The target is EpsH, a beta(1,3)galactosyltransferase from Lactobacillaceae.

Target sequence: MIFVTVGSQKFEFSRLLRYINNLIIANIINEPVFAQIGNNIDDGYLFETSQFIDRSKFREKMAQSDIVITHAGTGAIVGALEMDKCVIAVPRQKDFNEHVDNHQFEIANAFQSAGYIEMATSEVELATALDKLKSGVYKKFKSNTSTYILYLESYLNKIVKPR

Starting binder sequence: NLSESDIEAMSREEQKEYFMRLMKRLKRELKKAKKEGDKEKADKLSELEPEAKVFQYYNFPELN

Predicted structure:
Amino acid sequence: MIFVTVGSQKFEFSRLLRYINNLIIANIINEPVFAQIGNNIDDGYLFETSQFIDRSKFREKMAQSDIVITHAGTGAIVGALEMDKCVIAVPRQKDFNEHVDNHQFEIANAFQSAGYIEMATSEVELATALDKLKSGVYKKFKSNTSTYILYLESYLNKIVKPR
Amino acid sequence: NLSESDIEAMSREEQKEYFMRLMKRLKRELKKAKKEGDKEKADKLSELEPEAKVFQYYNFPELN
Repeated sequence: MIFVTVGSQKFEFSRLLRYINNLIIANIINEPVFAQIGNNIDDGYLFETSQFIDRSKFREKMAQSDIVITHAGTGAIVGALEMDKCVIAVPRQKDFNEHVDNHQFEIANAFQSAGYIEMATSEVELATALDKLKSGVYKKFKSNTSTYILYLESYLNKIVKPR
Repeated sequence: NLSESDIEAMSREEQKEYFMRLMKRLKRELKKAKKEGDKEKADKLSELEPEAKVFQYYNFPELN
């Protein structure tokens, strides 16, 4: 199953929902989809939607899913990665009136560049990202603050002598 | 040189400040490597930066 979430922001994010619907029509998505759509309107989509779900239902849907498609909020991305899910982030964009800035793009780009997720900014890119997940190898999200800070310093020292 | 336990003993604010100094150093050395045409060093530093940003986004969201 694919779990989709648009987050809880007041800006519309129907673009993601339209991408999903079009990919179902095109037979690129062939498995069940459940979408938490927040304040967005269910415009007759070919998948199950719910505006709001409680924490229990959220965890149930997440547990049933191998793939999570989400907006590029750090909490949503990290939450899915900590549950060992394959993640595609579709960042909200200022040019689509989905956010006040492009901060979500910067977040998604960092997670993709580090090798944790796929980012998609169009319907075609979303289709490509779904295909990449079938054969891709992604880093496991494990974080310990002191461990990473020591690693970062040690790696910098290895590349560049301390001043 | 600090050990892992030395960093663990720091407050969250101290860890954040220490991390920020490392990020400033990373950015400075990347800029220097590009200016000097040291492609191998620039590539290694460029690969490190996204991972450090992911760590920042998760652990120090007030910096985002």

All structures and binding effects described here are computational predictions, and none has been checked by experiment.

## Round 1: positions 29 and 59

Mutating binder Glu29 to Pro and Asn59 to Asp is predicted to impair binding relative to the starting design, which remains the reference. Pro29 still meets target Val160, and Asp59 keeps the hydrogen bonds to target Ser143 and Thr145, so the contacts at these sites do not explain the result. Proline may strain helix 2, or the new charge may be poorly accommodated.

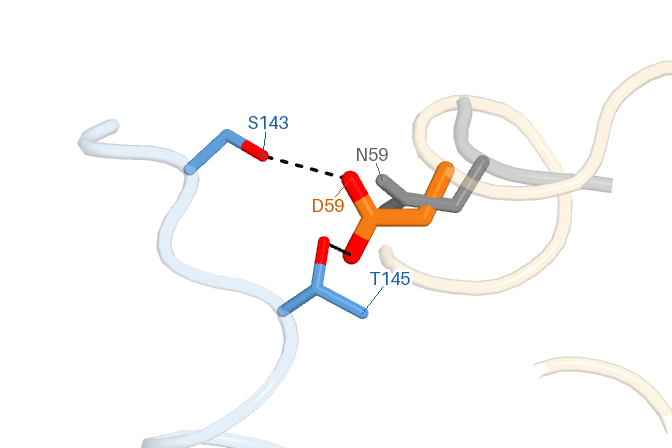
Asn59 to Asp beside target Ser143 and Thr145, with the old side chain gray, the new one orange and target residues blue. Only one of the repeated predictions is pictured each time, with dashes for its possible hydrogen bonds; only those that persist from model to model count as bonds in the text.

## Round 2: position 51

Glu51 to Tyr is predicted to impair binding. In the reference, this helix 3 glutamate forms a salt bridge with target Lys139, hydrogen-bonds to Tyr116 and lies against Tyr148. The variant cannot be placed reliably, but a bulky, neutral ring would be a poor substitute for the carboxylate.

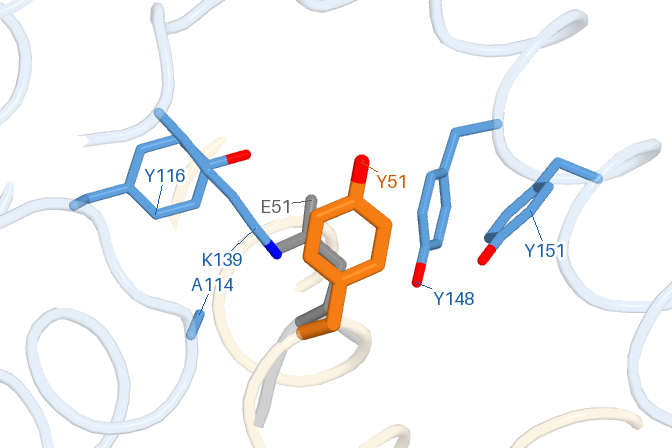
Glu51 to Tyr, overlaid on the reference pose near target Tyr116, Lys139 and Tyr148.

## Round 3: position 57

Replacing Tyr57 with Asn is predicted to impair binding. The tyrosine in helix 3 covers target Ile107, whereas asparagine only grazes target Thr74. Binder Leu22 and Leu48 also lose contact with target Leu156. A small polar side chain probably leaves too much hydrophobic surface uncovered.

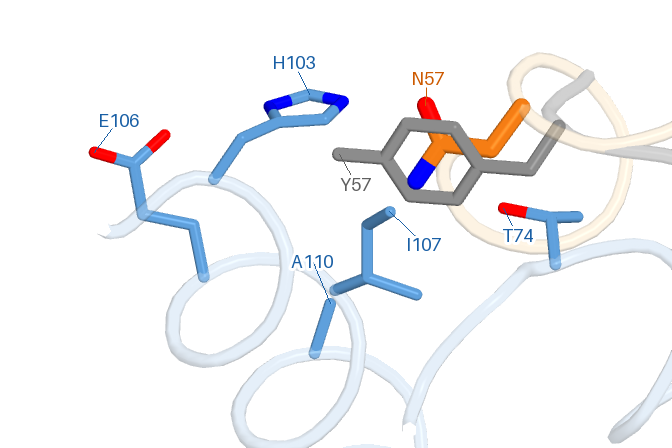
Tyr57 to Asn, with target Thr74 and Ile107.

## Round 4: positions 54 and 57

Val54 to Pro, together with Tyr57 to Phe, is predicted to impair binding. The binder settles differently: position 54 leaves target Ala110, Phe111 and Tyr116 for Gly75 and Ala76, and position 57 leaves target Ile107 for Arg55 and Phe58. Proline may distort helix 3, although the two effects cannot be separated.

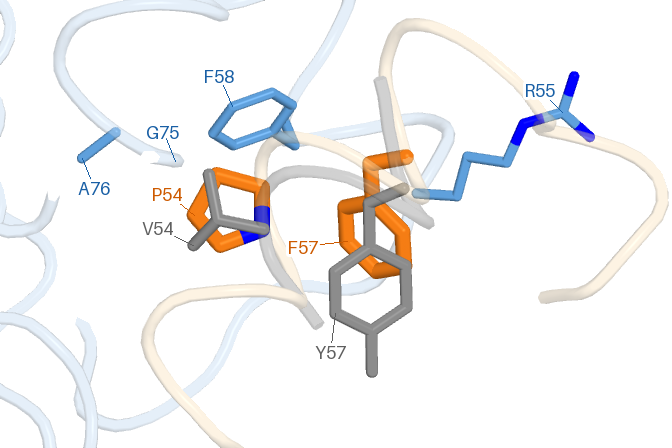
Val54 to Pro and Tyr57 to Phe near target Arg55, Phe58, Gly75 and Ala76, with the old binder overlaid on the new pose.

## Round 5: positions 15 and 18

Gln15 to Glu and Tyr18 to Gln are together predicted to impair binding severely, and no dependable complex emerges. Both original residues reach from helix 2 to target Ile149, and Tyr18 also hydrogen-bonds to target Glu153. Losing the ring while adding a charge beside the isoleucine plausibly undermines this patch.

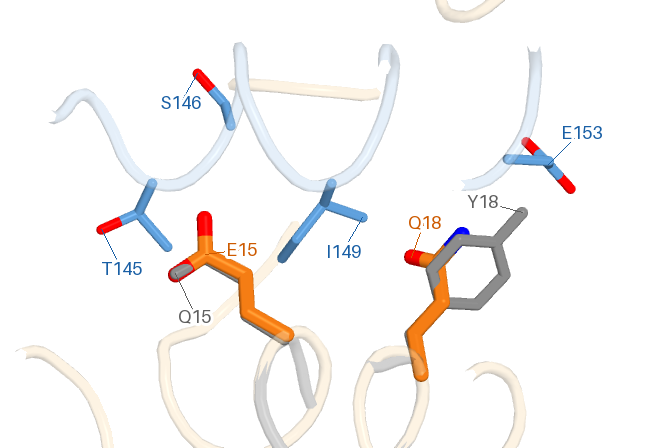
Gln15 to Glu and Tyr18 to Gln, overlaid on the reference pose near target Ile149 and Glu153.

## Round 6: positions 15 and 57

The combination of Gln15 to Trp and Tyr57 to His is predicted to impair binding. Tryptophan extends the contact with target Ile149 to Ser146 and Leu150, but binder Glu4 loses its hold on target Ser146 and Thr147. His57 lies against target Arg55 instead of Ile107. The larger ring at position 15 may gain its surface at the expense of helix 1.

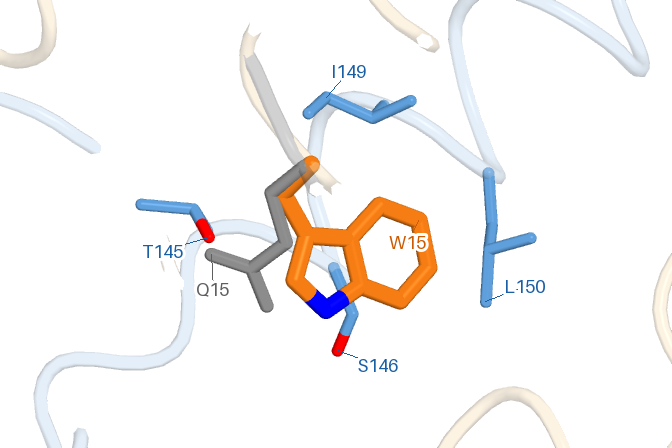
Gln15 to Trp near target Ser146, Ile149 and Leu150, with the old binder overlaid on the new pose.

## Round 7: positions 7 and 25

Changing Ile7 to Arg and Arg25 to Val is predicted to impair binding. In helix 1, Arg7 gains a salt bridge to target Glu153 and still meets Ile149, but gives up Ser146 and Leu150. In helix 2, Val25 retains neither the contact with target Leu156 nor the hydrogen bond to Asn157. The new charge pair apparently does not offset these losses.

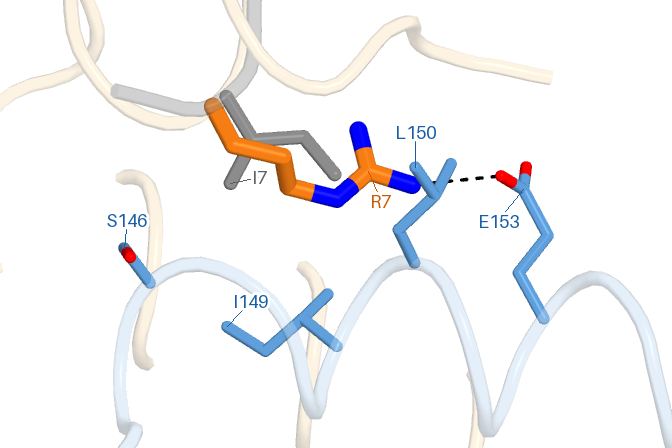
Ile7 to Arg, with target Ser146, Ile149, Leu150 and Glu153.

## Round 8: positions 22 and 25

Leu22 to Met, paired with Arg25 to Met, is predicted to impair binding. Met22 stays against target Leu152 and Glu153 but no longer reaches Leu156. Met25 does touch that leucine, yet cannot reproduce the hydrogen bond to target Asn157. Position 25 may need a polar tip as well as length.

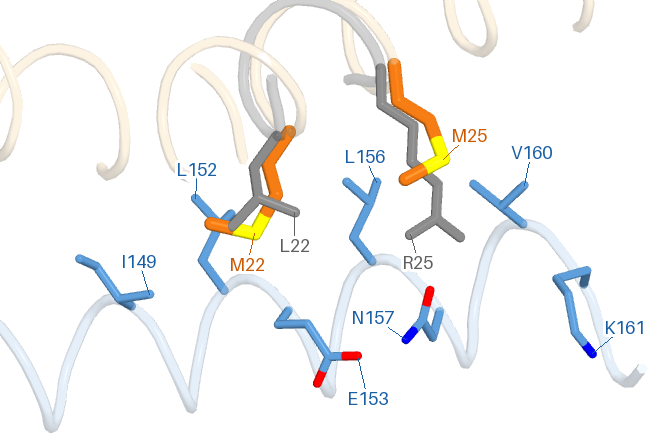
Leu22 to Met and Arg25 to Met, with target Leu152, Glu153, Leu156 and Asn157.

## Round 9: positions 7 and 50

Ile7 to Arg, this time with Pro50 to Gly, is predicted to impair binding. The binder repositions, and Arg7 again pairs with target Glu153 while binder Glu4 loses its hydrogen bond to target Thr147. Glycine lacks the ring that rested on target Ser113 and Ala114. The recurring loss at Glu4 suggests that arginine unsettles helix 1, though it is not tested alone.

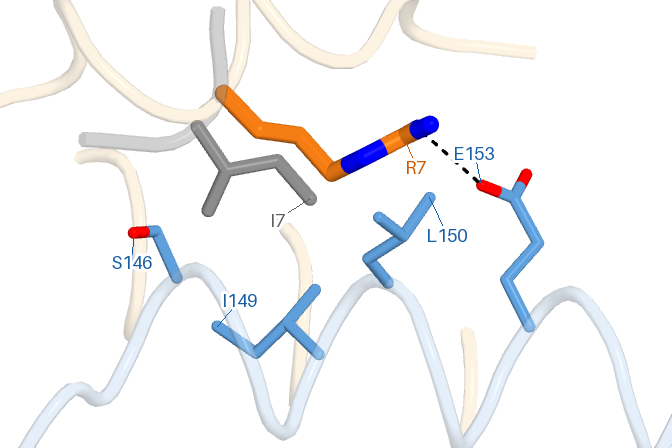
Ile7 to Arg near target Ile149, Leu150 and Glu153, with the old binder overlaid on the new pose.

## Round 10: position 58

Tyr58 to Phe is predicted to improve binding, and the variant becomes the reference. Removing the hydroxyl from this helix 3 residue costs a hydrogen bond to target Glu82 and a contact with Ser143. The ring keeps target Val78 and Phe141 and gains Leu81 and Phe111, the last of which binder Tyr57 now also touches. Without a polar group to satisfy, the ring probably fits this hydrophobic pocket better.

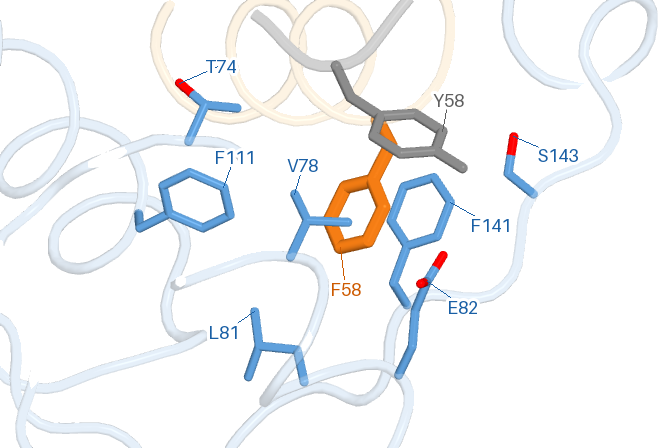
Tyr58 to Phe, with target Val78, Leu81, Glu82, Phe111 and Phe141.

## Round 11: positions 15 and 54

Against the new reference, Gln15 to Val with Val54 to Tyr is predicted to impair binding greatly. Val15 only brushes target Thr145 and Ile149. The binder is displaced, and Tyr54 abandons target Phe111 and Tyr116, instead hydrogen-bonding to Thr5 and Gln36. Tyrosine may be too large for the valine's site, and the new bonds accompany a less favorable arrangement.

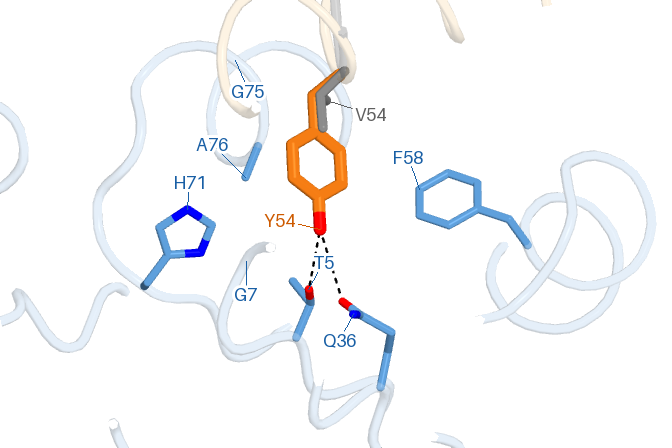
Val54 to Tyr near target Thr5, Gln36, Gly75 and Ala76, with the old binder overlaid on the new pose.

## Round 12: positions 8 and 48

Mutating both Glu8 and Leu48 to Ala is predicted to improve binding, and both are carried forward. Ala8 in helix 1 keeps only a faint contact with target Ser146. Ala48 in helix 3 retains target Tyr155 but loses Leu152 and Leu156. Meanwhile, binder Lys44 gains a backbone hydrogen bond with target Tyr155, and binder Glu51 recovers its bond to target Tyr116, lost in round 10. A smaller residue at 48 may let helix 3 seat better, although neither mutation is isolated.

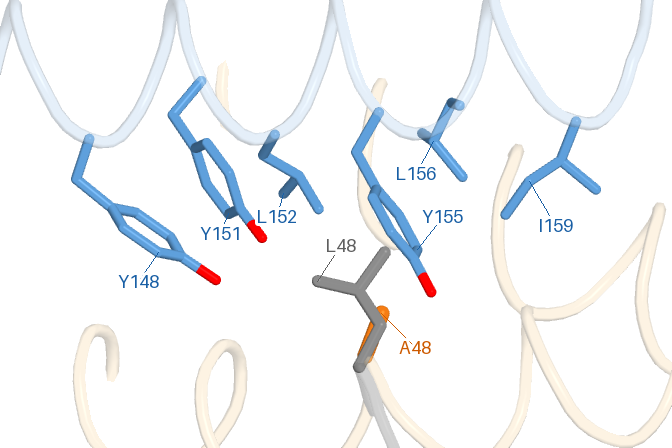
Leu48 to Ala, with target Leu152, Tyr155 and Leu156.

## Round 13: positions 4 and 53

A large impairment of binding is predicted for Glu4 to Met with Lys53 to Tyr. In the reference, Glu4 lies along target Ser146 and Thr147, hydrogen-bonding to the latter, while Lys53 in helix 3 touches target Ala110. Methionine is ill suited to that bond and tyrosine may crowd the alanine, but the variant's placement is too uncertain to confirm either idea.

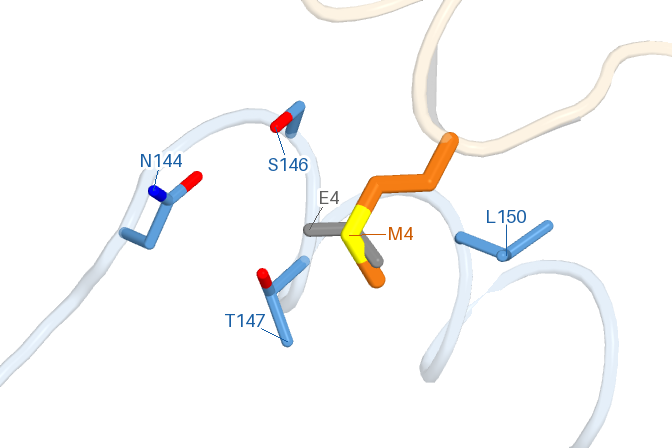
Glu4 to Met, overlaid on the reference pose near target Ser146 and Thr147.

## Round 14: position 19

Phe19 to Pro is predicted to impair binding sharply, leaving no trustworthy model of the complex. The phenylalanine covers target Ile149 and Leu152. Proline removes that ring and lacks the amide hydrogen needed within helix 2, so both packing and fold probably suffer.

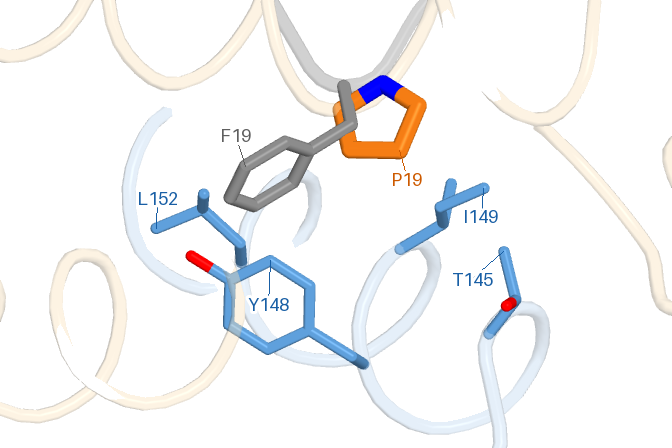
Phe19 to Pro, with target Ile149 and Leu152.

## Round 15: position 51

Substituting Pro for Glu51 is predicted to impair binding strongly. The salt bridge to target Lys139 and the hydrogen bond to Tyr116 disappear, leaving only glancing contact with Ala114 and Tyr148. Together with round 2, this suggests that the site favors an acidic side chain. A proline directly after binder Pro50 may also distort the helix.

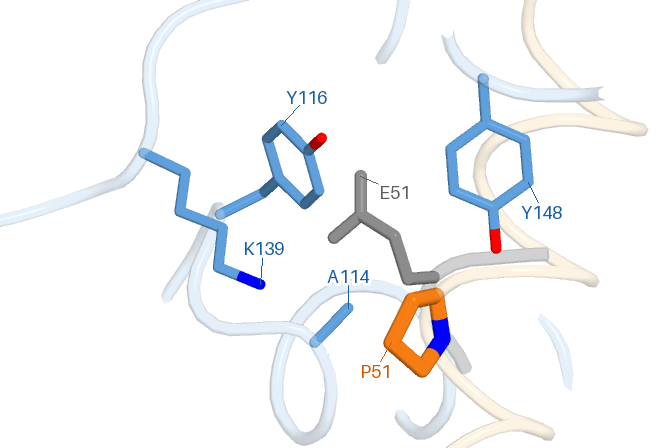
Glu51 to Pro, with target Ala114, Tyr116, Lys139 and Tyr148.

## Round 16: positions 29 and 64

Glu29 to Asp and Asn64 to Ser are jointly predicted to improve binding, and this variant becomes the reference. Asp29 keeps the contact with target Val160, while Ser64, at the end of the binder's terminal loop, touches target Thr74 more lightly than asparagine did. Binder Arg25 gains hydrogen bonds to the backbone of target Leu156 and Val160. The shorter acid one turn away may help position that arginine, but the credit cannot be assigned.

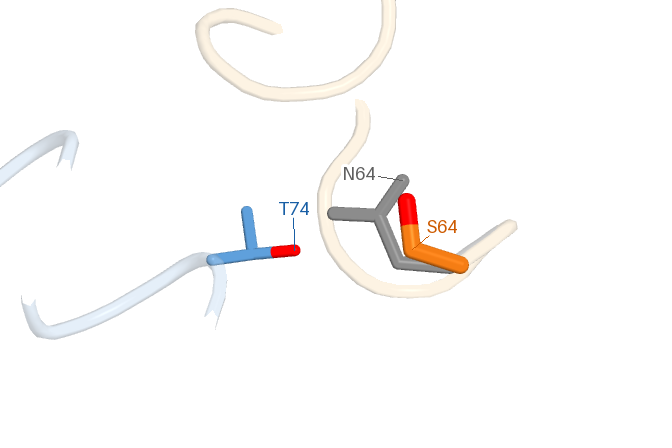
Asn64 to Ser, with target Thr74.

## Round 17: position 59

Asn59 to Thr is predicted to improve binding and is retained. This helix 3 position loses its hydrogen bond to target Thr145 and now only skims that residue and Phe141, while binder Ser64 makes fuller contact with target Thr74. These small changes do not clearly explain the gain. Hydrogen bonding here appears dispensable, consistent with Asp59 keeping its bonds in the less favorable variant of round 1.

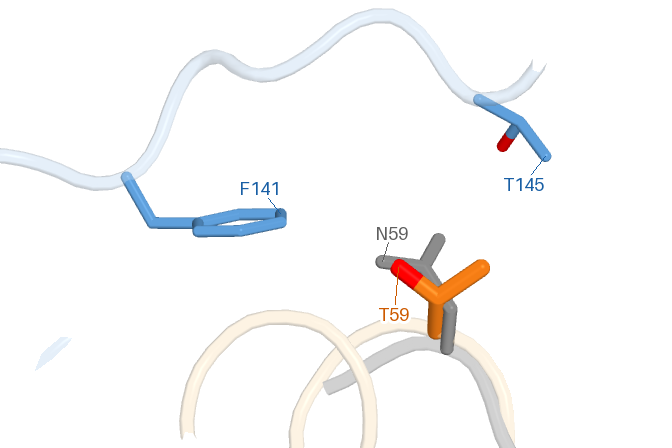
Asn59 to Thr, with target Phe141 and Thr145.

## Final design and target preferences

The best design carries Glu8 to Ala, Glu29 to Asp, Leu48 to Ala, Tyr58 to Phe, Asn59 to Thr and Asn64 to Ser. It is predicted to bind far better than the starting design, and its interface is modelled with confidence.

Final binder sequence: NLSESDIAAMSREEQKEYFMRLMKRLKRDLKKAKKEGDKEKADKLSEAEPEAKVFQYFTFPELS

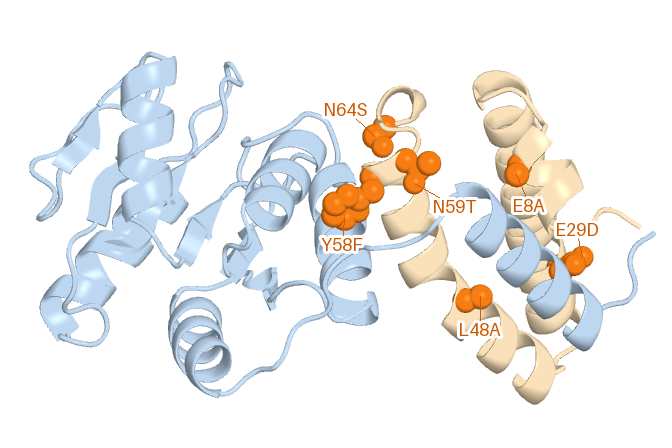
The final complex, with the target pale blue, the binder pale orange and side chains that differ from the start as orange spheres.

The predictions favor hydrophobic coverage of two target regions. Binder Ile7, Tyr18, Phe19, Leu22 and Leu26 line the target helix bearing Ile149, Leu150, Leu152 and Leu156, and binder Phe55 meets its start at Thr145 and Tyr148. The neighboring surface, formed by target Val78, Leu81, Ile107, Phe111 and Phe141, suits a compact valine at binder position 54, tyrosine at 57 and phenylalanine rather than tyrosine at 58.

The favored polar contacts join binder Glu51 to target Lys139 and Tyr116, binder Glu4 to target Thr147, and binder Arg25 to target Asn157 and the nearby backbone. The evidence is clearest for Glu51, which is mutated on its own. Smaller side chains are accommodated at binder positions 8, 29, 48, 59 and 64.

The predictions disfavor new prolines in the binding helices, a large ring at 51 or 54, and arginine in place of Ile7, although several of these are tested only in pairs. An added salt bridge or hydrogen bond is not favored when it comes at the cost of existing hydrophobic packing.